The target was 2-hydroxychromene-2-carboxylate isomerase from Alphaproteobacteria.

Target sequence: MTKEVDYYYSHISPWSYLGAERFYKIAAASNAKINFKPVNLGVIFPQSGGLPLGKRAPQRLAYRMVELKRWAAHLGINLNFEPKYFPADDTTANLMAVSAGLNGYDVGPLSLVIMQKCWVEEKDVSEEAVLVEAANQCGFDGFALLEAARDDNANAGFKANTEEASKNGVFGAPTYIYKDEVFWGQDRLDFLECALDD

Starting nanobody, numbered sequentially along the chain: EVQLVESGGGLVQTGDSLRLSCAASGSISPVATMAWFRQAPGKQRELVARVIGLSFTQYADFAKVRFTISRDTAKQTVYLQMSSLRPEDTAVYYCAVLDGDDEYWGQGTQVTVSS

Predicted structure:
């Protein structure tokens, strides 16, 4: 049977970005299929008592920055900790990724490059031109993917991902689910890898 | 101005290995896509392998067992390790960099695999 991991994430989550390449490598090494499921964190956070970034306690904001710097250094990733266009409306990016999956495209590189536009290139991922550029960089037809993102099936899929995440106890991004076991955060990828090796 | 310089090509025997390298002069994004393409006589240019981001790799079907792509971000260099070479691998191998909407190509390096 093919191993499958449900991947609930956001294109502007720095933790989704920091974990993306390692997660793809872990999944490939285990011959696991990744089910890419972008979610609306604006819906997910309030359901579990989560606070938007601007309303969190100063101690938690300070520790988030410590952890971002720690993980970026550990992974050798040149991440900008205060990117110019963050937070950004990632709705179209999420729809584009859903649509890509529905149309048989490899979503992994698309989502990776979109997150790099935000966290490395300091570009505004709410802008359609930036999203077209990201898709073209993956060797896709960026205009065609952008047009497909406007289809009703992309909207339905994005809504379904968010509803499924709520029902499955997802409360943040990234969340990986394998055989009903929840792994929240890129810092849990070692445990996911162990589970996939069983 | 970004310029790509390939090296490592040459004439080898069937079964041999070669390592191609391509260095970019000028500044490119550390997450620019770096790729190898090839063009055999009388054929269309085709993708061999590419690196997206730091280490995410994609391979053409003919390459995924015998070839390995890697990059050194600090040196702005991409490598193609080719093993178990066959006469069918004879081609000019081109380095490419896609940095946003900017597309750069090298001059190519000849690989010839004799029977």

All structures, and all verdicts on whether an edit helped, hurt or left binding alone, were computed rather than measured.

## Candidate 1: L54M

In the binder's CDR2, L54 rested against target I77 and made a backbone hydrogen bond to target E21. With L54M, the design was predicted to bind better and became the template, the running best on which further edits were made.

M54 kept the bond but lost the I77 contact. Elsewhere, binder V31, I52 and F56 gained packing against target E121, P109 and L112, respectively. The more flexible methionine may have let the surrounding loops settle closer.

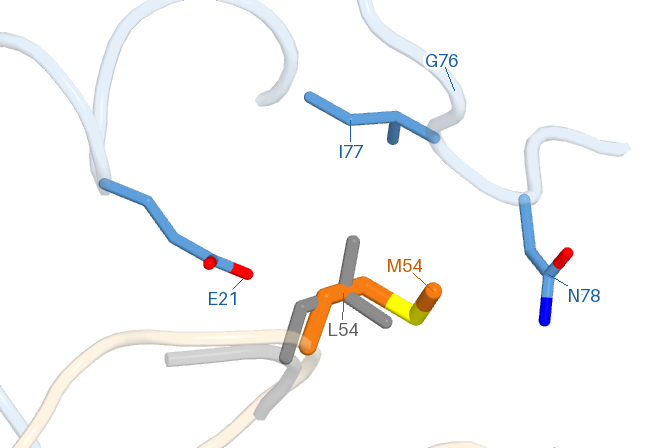
L54M, with the old side chain in gray, the new one in orange, and target E21, G76, I77 and N78 in blue. Each close-up shows one of several predicted models, with close polar atoms joined by dashes; the discussion ignores those that don't recur across predictions.

## Candidate 2: L98N/G100Y

Both CDR3 residues touched target Q137, L98 by packing and G100 through a backbone hydrogen bond. L98N/G100Y gave a large predicted loss and was dropped.

No reliable binding pose emerged. Tyrosine may not fit where glycine brought the backbone close to the target, although the loss of leucine's nonpolar surface could also have mattered.

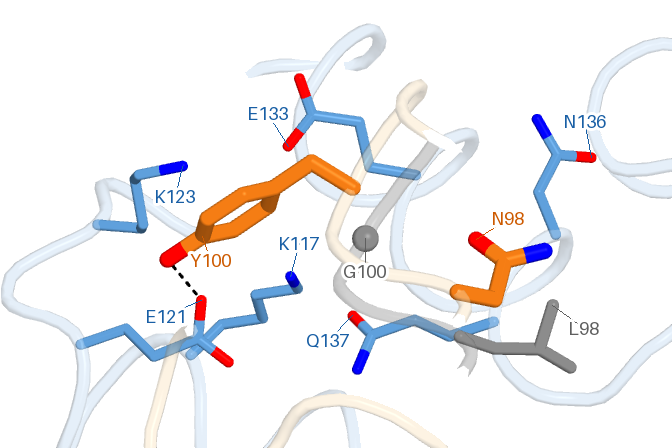
L98N/G100Y beside target K117, E121, E133, N136 and Q137.

## Candidate 3: T33N/R50I/L98T

These edits spanned all three CDRs. T33 grazed target Q137, R50 hydrogen-bonded to the backbone of target C138, and L98 lay against Q137. The candidate was predicted to bind far worse, so the template stayed.

The binder could not be placed with confidence. All three edits disturbed the grip on the same short stretch of target helix, and their effects could not be separated.

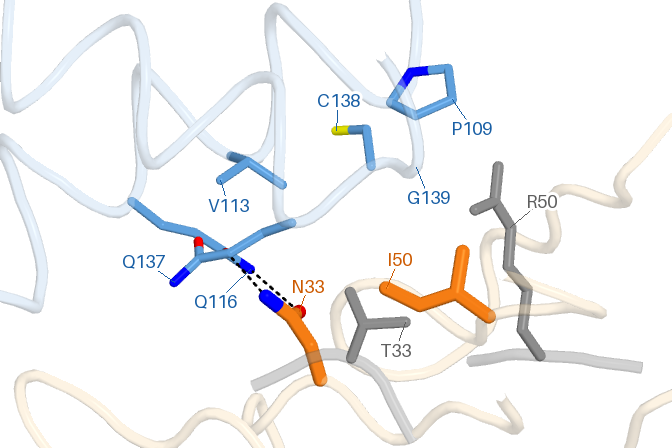
T33N and R50I near target V113, Q116, Q137 and C138.

## Candidate 4: F56L/L98F

F56 in CDR2 packed against target E21, Y24, P109 and L112, with a backbone hydrogen bond to E21, while binder L98 touched target Q137. Predicted binding was about unchanged by F56L/L98F, and the edits were not adopted.

L56 retained the bond and the packing on Y24 and L112, F98 still met Q137, and binder S29 gained a hydrogen bond to target E121. Both sites seemed to accept either aliphatic or aromatic hydrophobes, unless opposing effects cancelled.

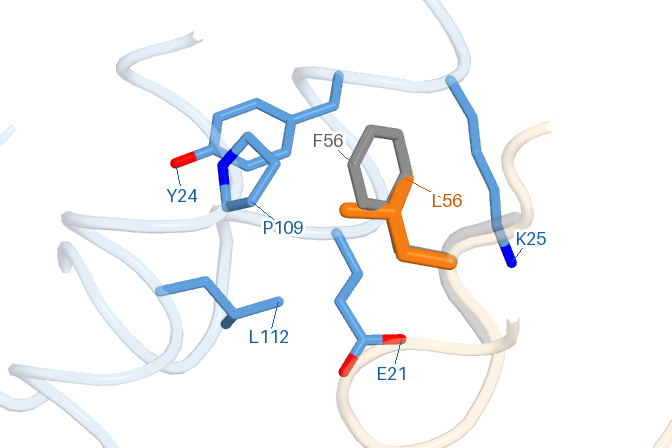
F56L among target E21, Y24, K25, P109 and L112.

## Candidate 5: P30R/F56Y/D101N

P30 in CDR1 only brushed target N78 and V120, and F56 covered the patch around target Y24. D101 in CDR3 hydrogen-bonded to target N136 while pressing against target E133, another negative charge. Together, the edits brought a predicted gain and entered the template.

R30 packed against V120. Y56 kept the old ring's packing, though not its backbone bond to target E21. N101 held both partners without the charge conflict. Replacing an acid with its amide preserves shape while removing repulsion, which is a plausible explanation, but D101N was not tested alone.

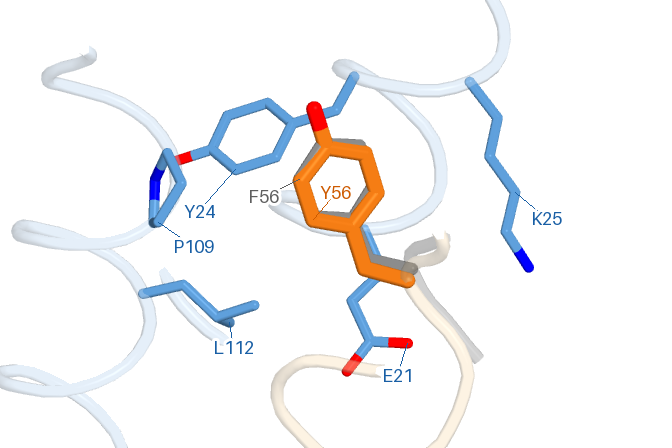
F56Y with target E21, Y24, K25, P109 and L112.

## Candidate 6: G53L/S55L/L98A

In CDR2, G53 lay just within reach of target E21 and Q116, while S55 hydrogen-bonded to target E21 and K25. Binder L98 leaned on target Q137. A large predicted loss followed from G53L/S55L/L98A, and it was discarded.

There was no dependable pose to inspect. Leucine cannot replace serine's side-chain hydrogen bonds, added bulk at 53 may have crowded the loop, and alanine offers little packing surface. Any of these could have contributed.

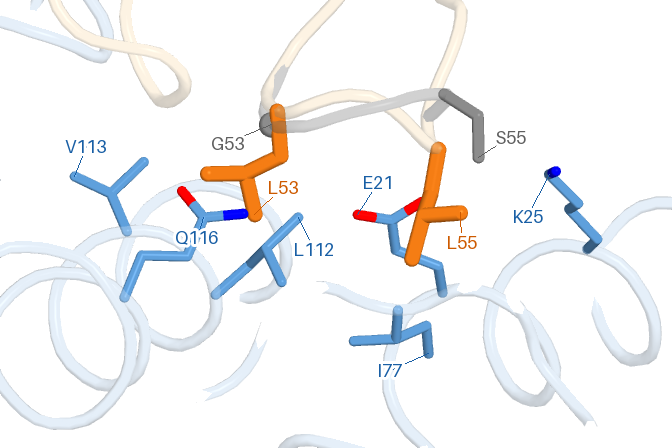
G53L and S55L near target E21, K25 and Q116, with the variant laid onto the earlier design's pose.

## Candidate 7: Q58N

Q58 in CDR2 formed a hydrogen bond with target D106. The Q58N design was predicted to bind much worse, and glutamine stayed.

N58 had no lasting target contact, although binder Y56 regained its backbone bond to target E21. Asparagine carries the same amide on a side chain one methylene shorter, so it probably could not reach D106.

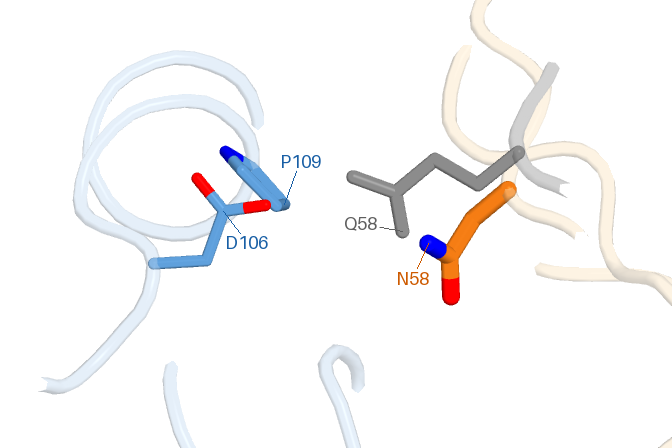
Q58N beside target D106 and P109.

## Candidate 8: L98N/G100Y/N101H

Binder L98 and G100 both engaged target Q137, while N101 packed against target E133 and hydrogen-bonded to N136. Changing all three produced a large predicted loss, leaving the template as it was.

As in candidate 2, no convincing pose was found. The shared L98N/G100Y pair was the likely cause, so little could be learned about histidine at 101.

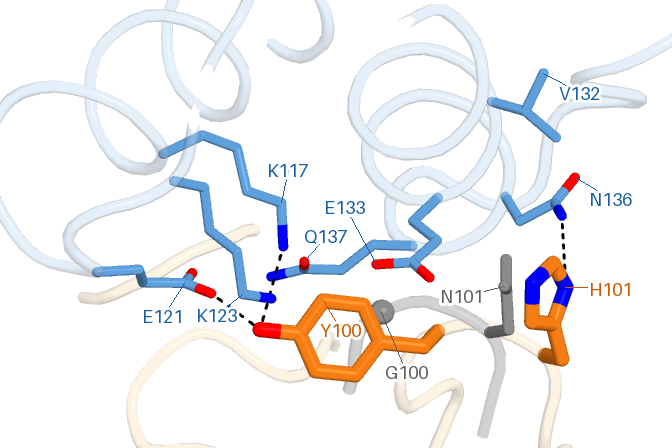
G100Y and N101H near target K117, E121, E133, N136 and Q137.

## Candidate 9: M54W/L98F

In this template, M54 touched target I77 and made its backbone bond to target E21, and L98 sat against target Q137. M54W/L98F was predicted to bind better, and both edits were carried forward.

W54 kept the backbone bond, added a hydrogen bond to target Y17, and spread across target E21, I77, N78 and V120. F98 stayed on Q137. Binder T33 switched its hydrogen bond from the backbone of Q137 to the side chain, I52 gained packing on target L112, and Y56 recovered its backbone bond to E21.

Tryptophan's broad ring and NH donor suit such a partly polar surface. The contacts pointed to W54 as the larger contributor, though this pair of edits could not establish that.

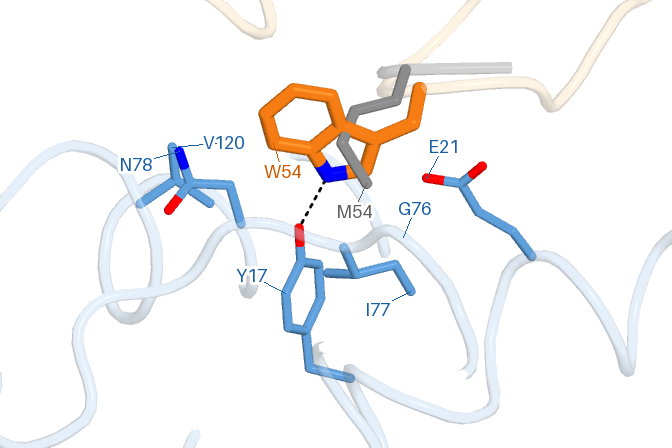
M54W among target Y17, E21, I77, N78 and V120.

## Candidate 10: R30S/G53P/S55E

Binder R30 now hydrogen-bonded to target N78, G53 skimmed target E21 and Q116, and S55 bonded to E21 and K25. The result was a large predicted loss, and none of the edits was kept.

P53 made a backbone hydrogen bond to Q116, but S30 had no steady partner and E55 hardly reached E21 or K25. Binder V31 also came off target Q116 and V120, while a few contacts appeared elsewhere. Trading serine's hydrogen bonds for a negative charge beside E21 probably hurt, and proline may have reshaped the loop.

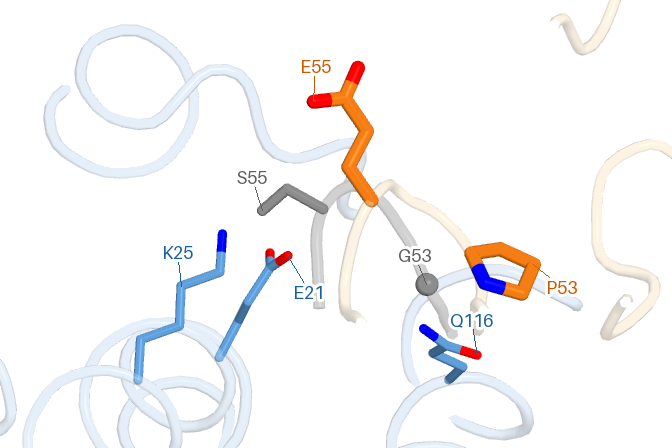
G53P and S55E beside target E21, K25 and Q116.

## Candidate 11: S29G/W54L/F98T

S29 in CDR1 had only a glancing contact with target E121, W54 filled the site around target Y17 and I77, and F98 lay on target Q137. This combination was predicted to bind worse and was set aside.

L54 shifted to target Q116 and V120, while T98 still touched Q137. CDR1 picked up contacts with target K117, V120 and E121, but binder T33 and R50 lost their hydrogen bonds to target Q137 and C138. The binder appeared to have slipped, perhaps for lack of the tryptophan anchor.

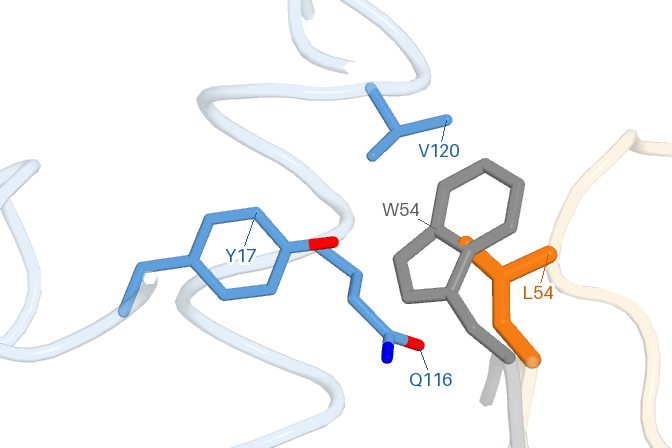
W54L with target Y17, Q116 and V120, with the old binder laid onto the new pose.

## Candidate 12: G53S

Binder G53 made only faint contact with target E21 and Q116. On its own, G53S caused a large predicted loss, so glycine remained.

No trustworthy pose resulted, and the sparse contacts did not explain why. The loop may need a backbone conformation that favors glycine, or there may be no room for a side chain. Either would fit candidates 6 and 10, which also replaced this residue.

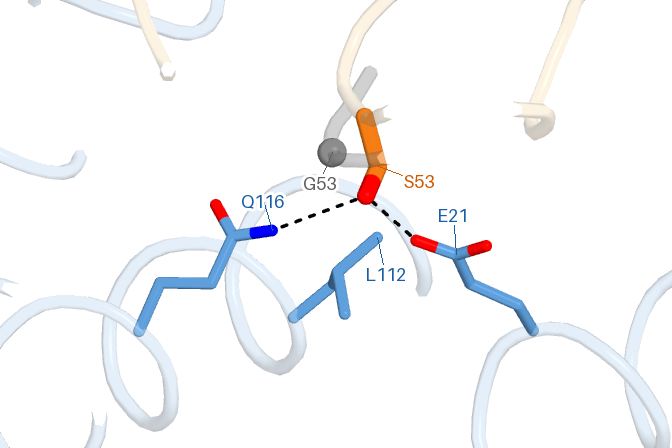
G53S near target E21, L112 and Q116.

## Candidate 13: S29K/R30S

Binder S29 sat at the fringe of target E121, and R30 hydrogen-bonded to target N78. With S29K/R30S, the design was predicted to bind worse and did not replace the template.

K29 formed a salt bridge with E121 but also approached the positive charge of target K123. S30 lost the N78 bond, and binder W54 no longer packed against target V120. An exposed salt bridge often contributes little, and here it apparently failed to cover those costs.

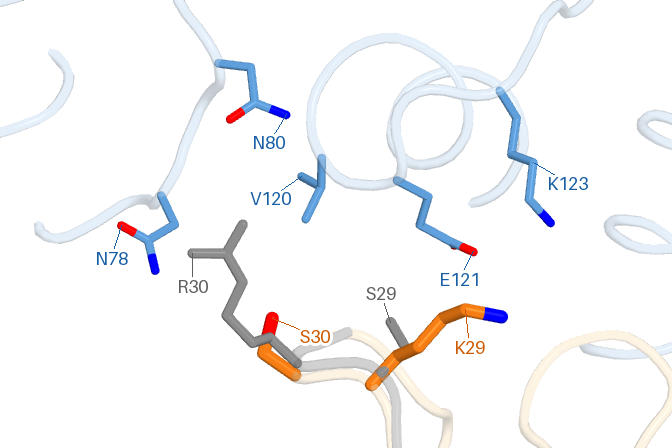
S29K/R30S with target N78, N80, V120, E121 and K123.

## Candidate 14: W54S

Binder W54 hydrogen-bonded to target Y17 and covered E21, I77, N78 and V120. W54S gave a predicted loss, and tryptophan was retained.

S54 bonded to E21 through both backbone and side chain, but the packing and the Y17 bond were gone. This single edit supported the idea that the large ring was worth more here than an extra polar contact with E21.

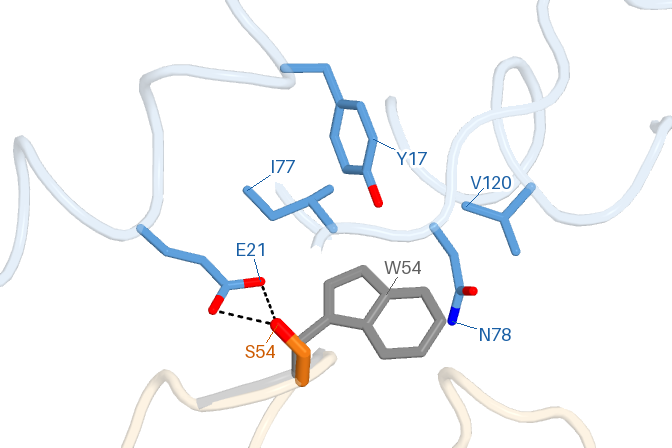
W54S among target Y17, E21, I77, N78 and V120.

## Candidate 15: R50F

R50 in CDR2 donated a hydrogen bond to the backbone of target C138. R50F was predicted to bind far worse and was rejected.

The complex could not be modelled with confidence. Phenylalanine has no side-chain donor, nor did the isoleucine in candidate 3, which suggested that arginine's long polar reach mattered.

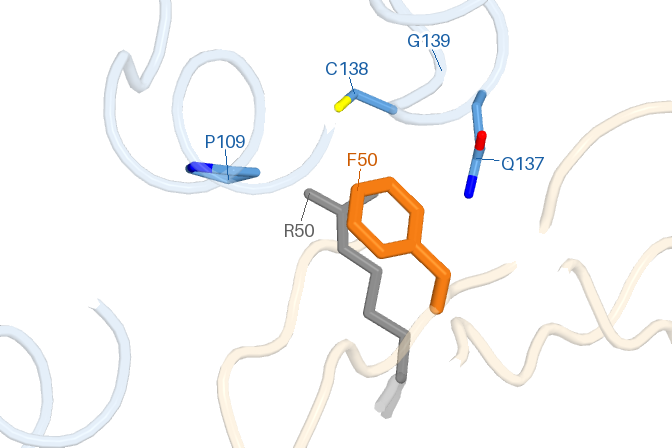
R50F near target P109, Q137, C138 and G139.

## Candidate 16: N101I

Binder N101 lay against target E133 and hydrogen-bonded to target N136. The predicted loss from N101I was large, and the template stood.

I101 still touched E133 but lost the N136 bond, and binder F98 and G100 both lost their hold on target Q137. The asparagine probably helped position this whole stretch of CDR3, so being uncharged was not enough.

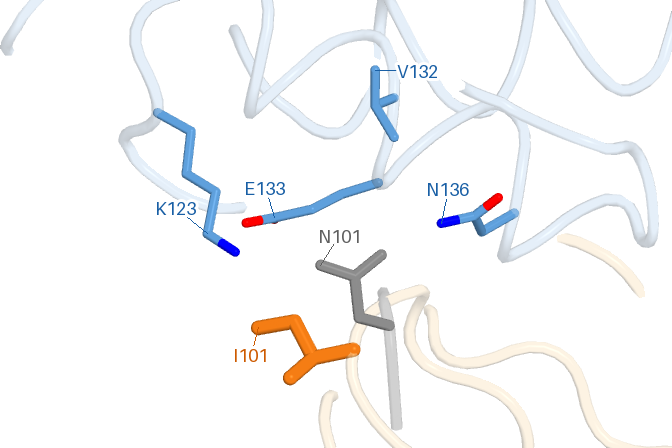
N101I beside target K123, V132, E133 and N136.

## Candidate 17: G100P

The backbone of binder G100 hydrogen-bonded to target Q137. With G100P, the design was predicted to bind much worse, and the edit was dropped.

No clear pose emerged. Proline lacks a backbone NH and restricts the chain's geometry, so it may have broken that bond or distorted the turn. A need for glycine would also fit both candidates containing G100Y.

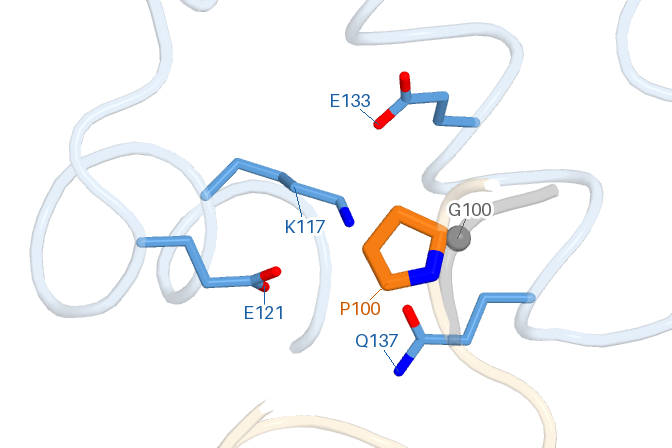
G100P near target K117, E121, E133 and Q137, with the variant laid onto the earlier design's pose.

## The final design and what the target favored

Candidate 9 was the best overall. It carried P30R/L54W/F56Y/L98F/D101N and was predicted to bind far better than the starting nanobody.

Final sequence: EVQLVESGGGLVQTGDSLRLSCAASGSISRVATMAWFRQAPGKQRELVARVIGWSYTQYADFAKVRFTISRDTAKQTVYLQMSSLRPEDTAVYYCAVFDGNDEYWGQGTQVTVSS

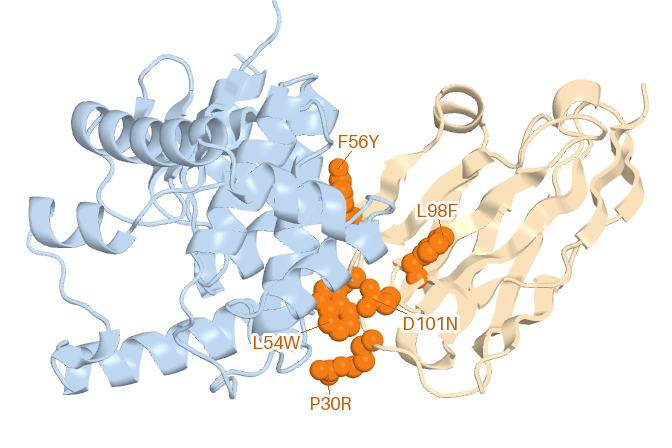
The final complex, with the target in pale blue, the binder in pale orange, and side chains that differ from the start as orange spheres.

CDR2 carried much of the interface. The predictions favored tryptophan at binder position 54, spanning target Y17, E21, I77, N78 and V120, and a sizeable aromatic or aliphatic residue at 56 against target Y24 and L112, with binder I52 packing alongside. They also favored polar side chains of suitable length: R50 for the backbone of target C138, Q58 for target D106 and, less certainly, S55 for target E21 and K25.

In CDR3, they favored a neutral hydrogen-bonding amide at 101, beside target E133 and N136, and accepted leucine or phenylalanine at 98 against target Q137. In CDR1, V31 and T33 also held Q137, and R30 reached target N78.

The predictions argued against replacing binder G53 or G100, shrinking W54, shortening Q58, or exchanging R50 or N101 for a hydrophobe. More tentatively, since those edits came in groups, they disfavored acidic side chains next to target E21 or E133.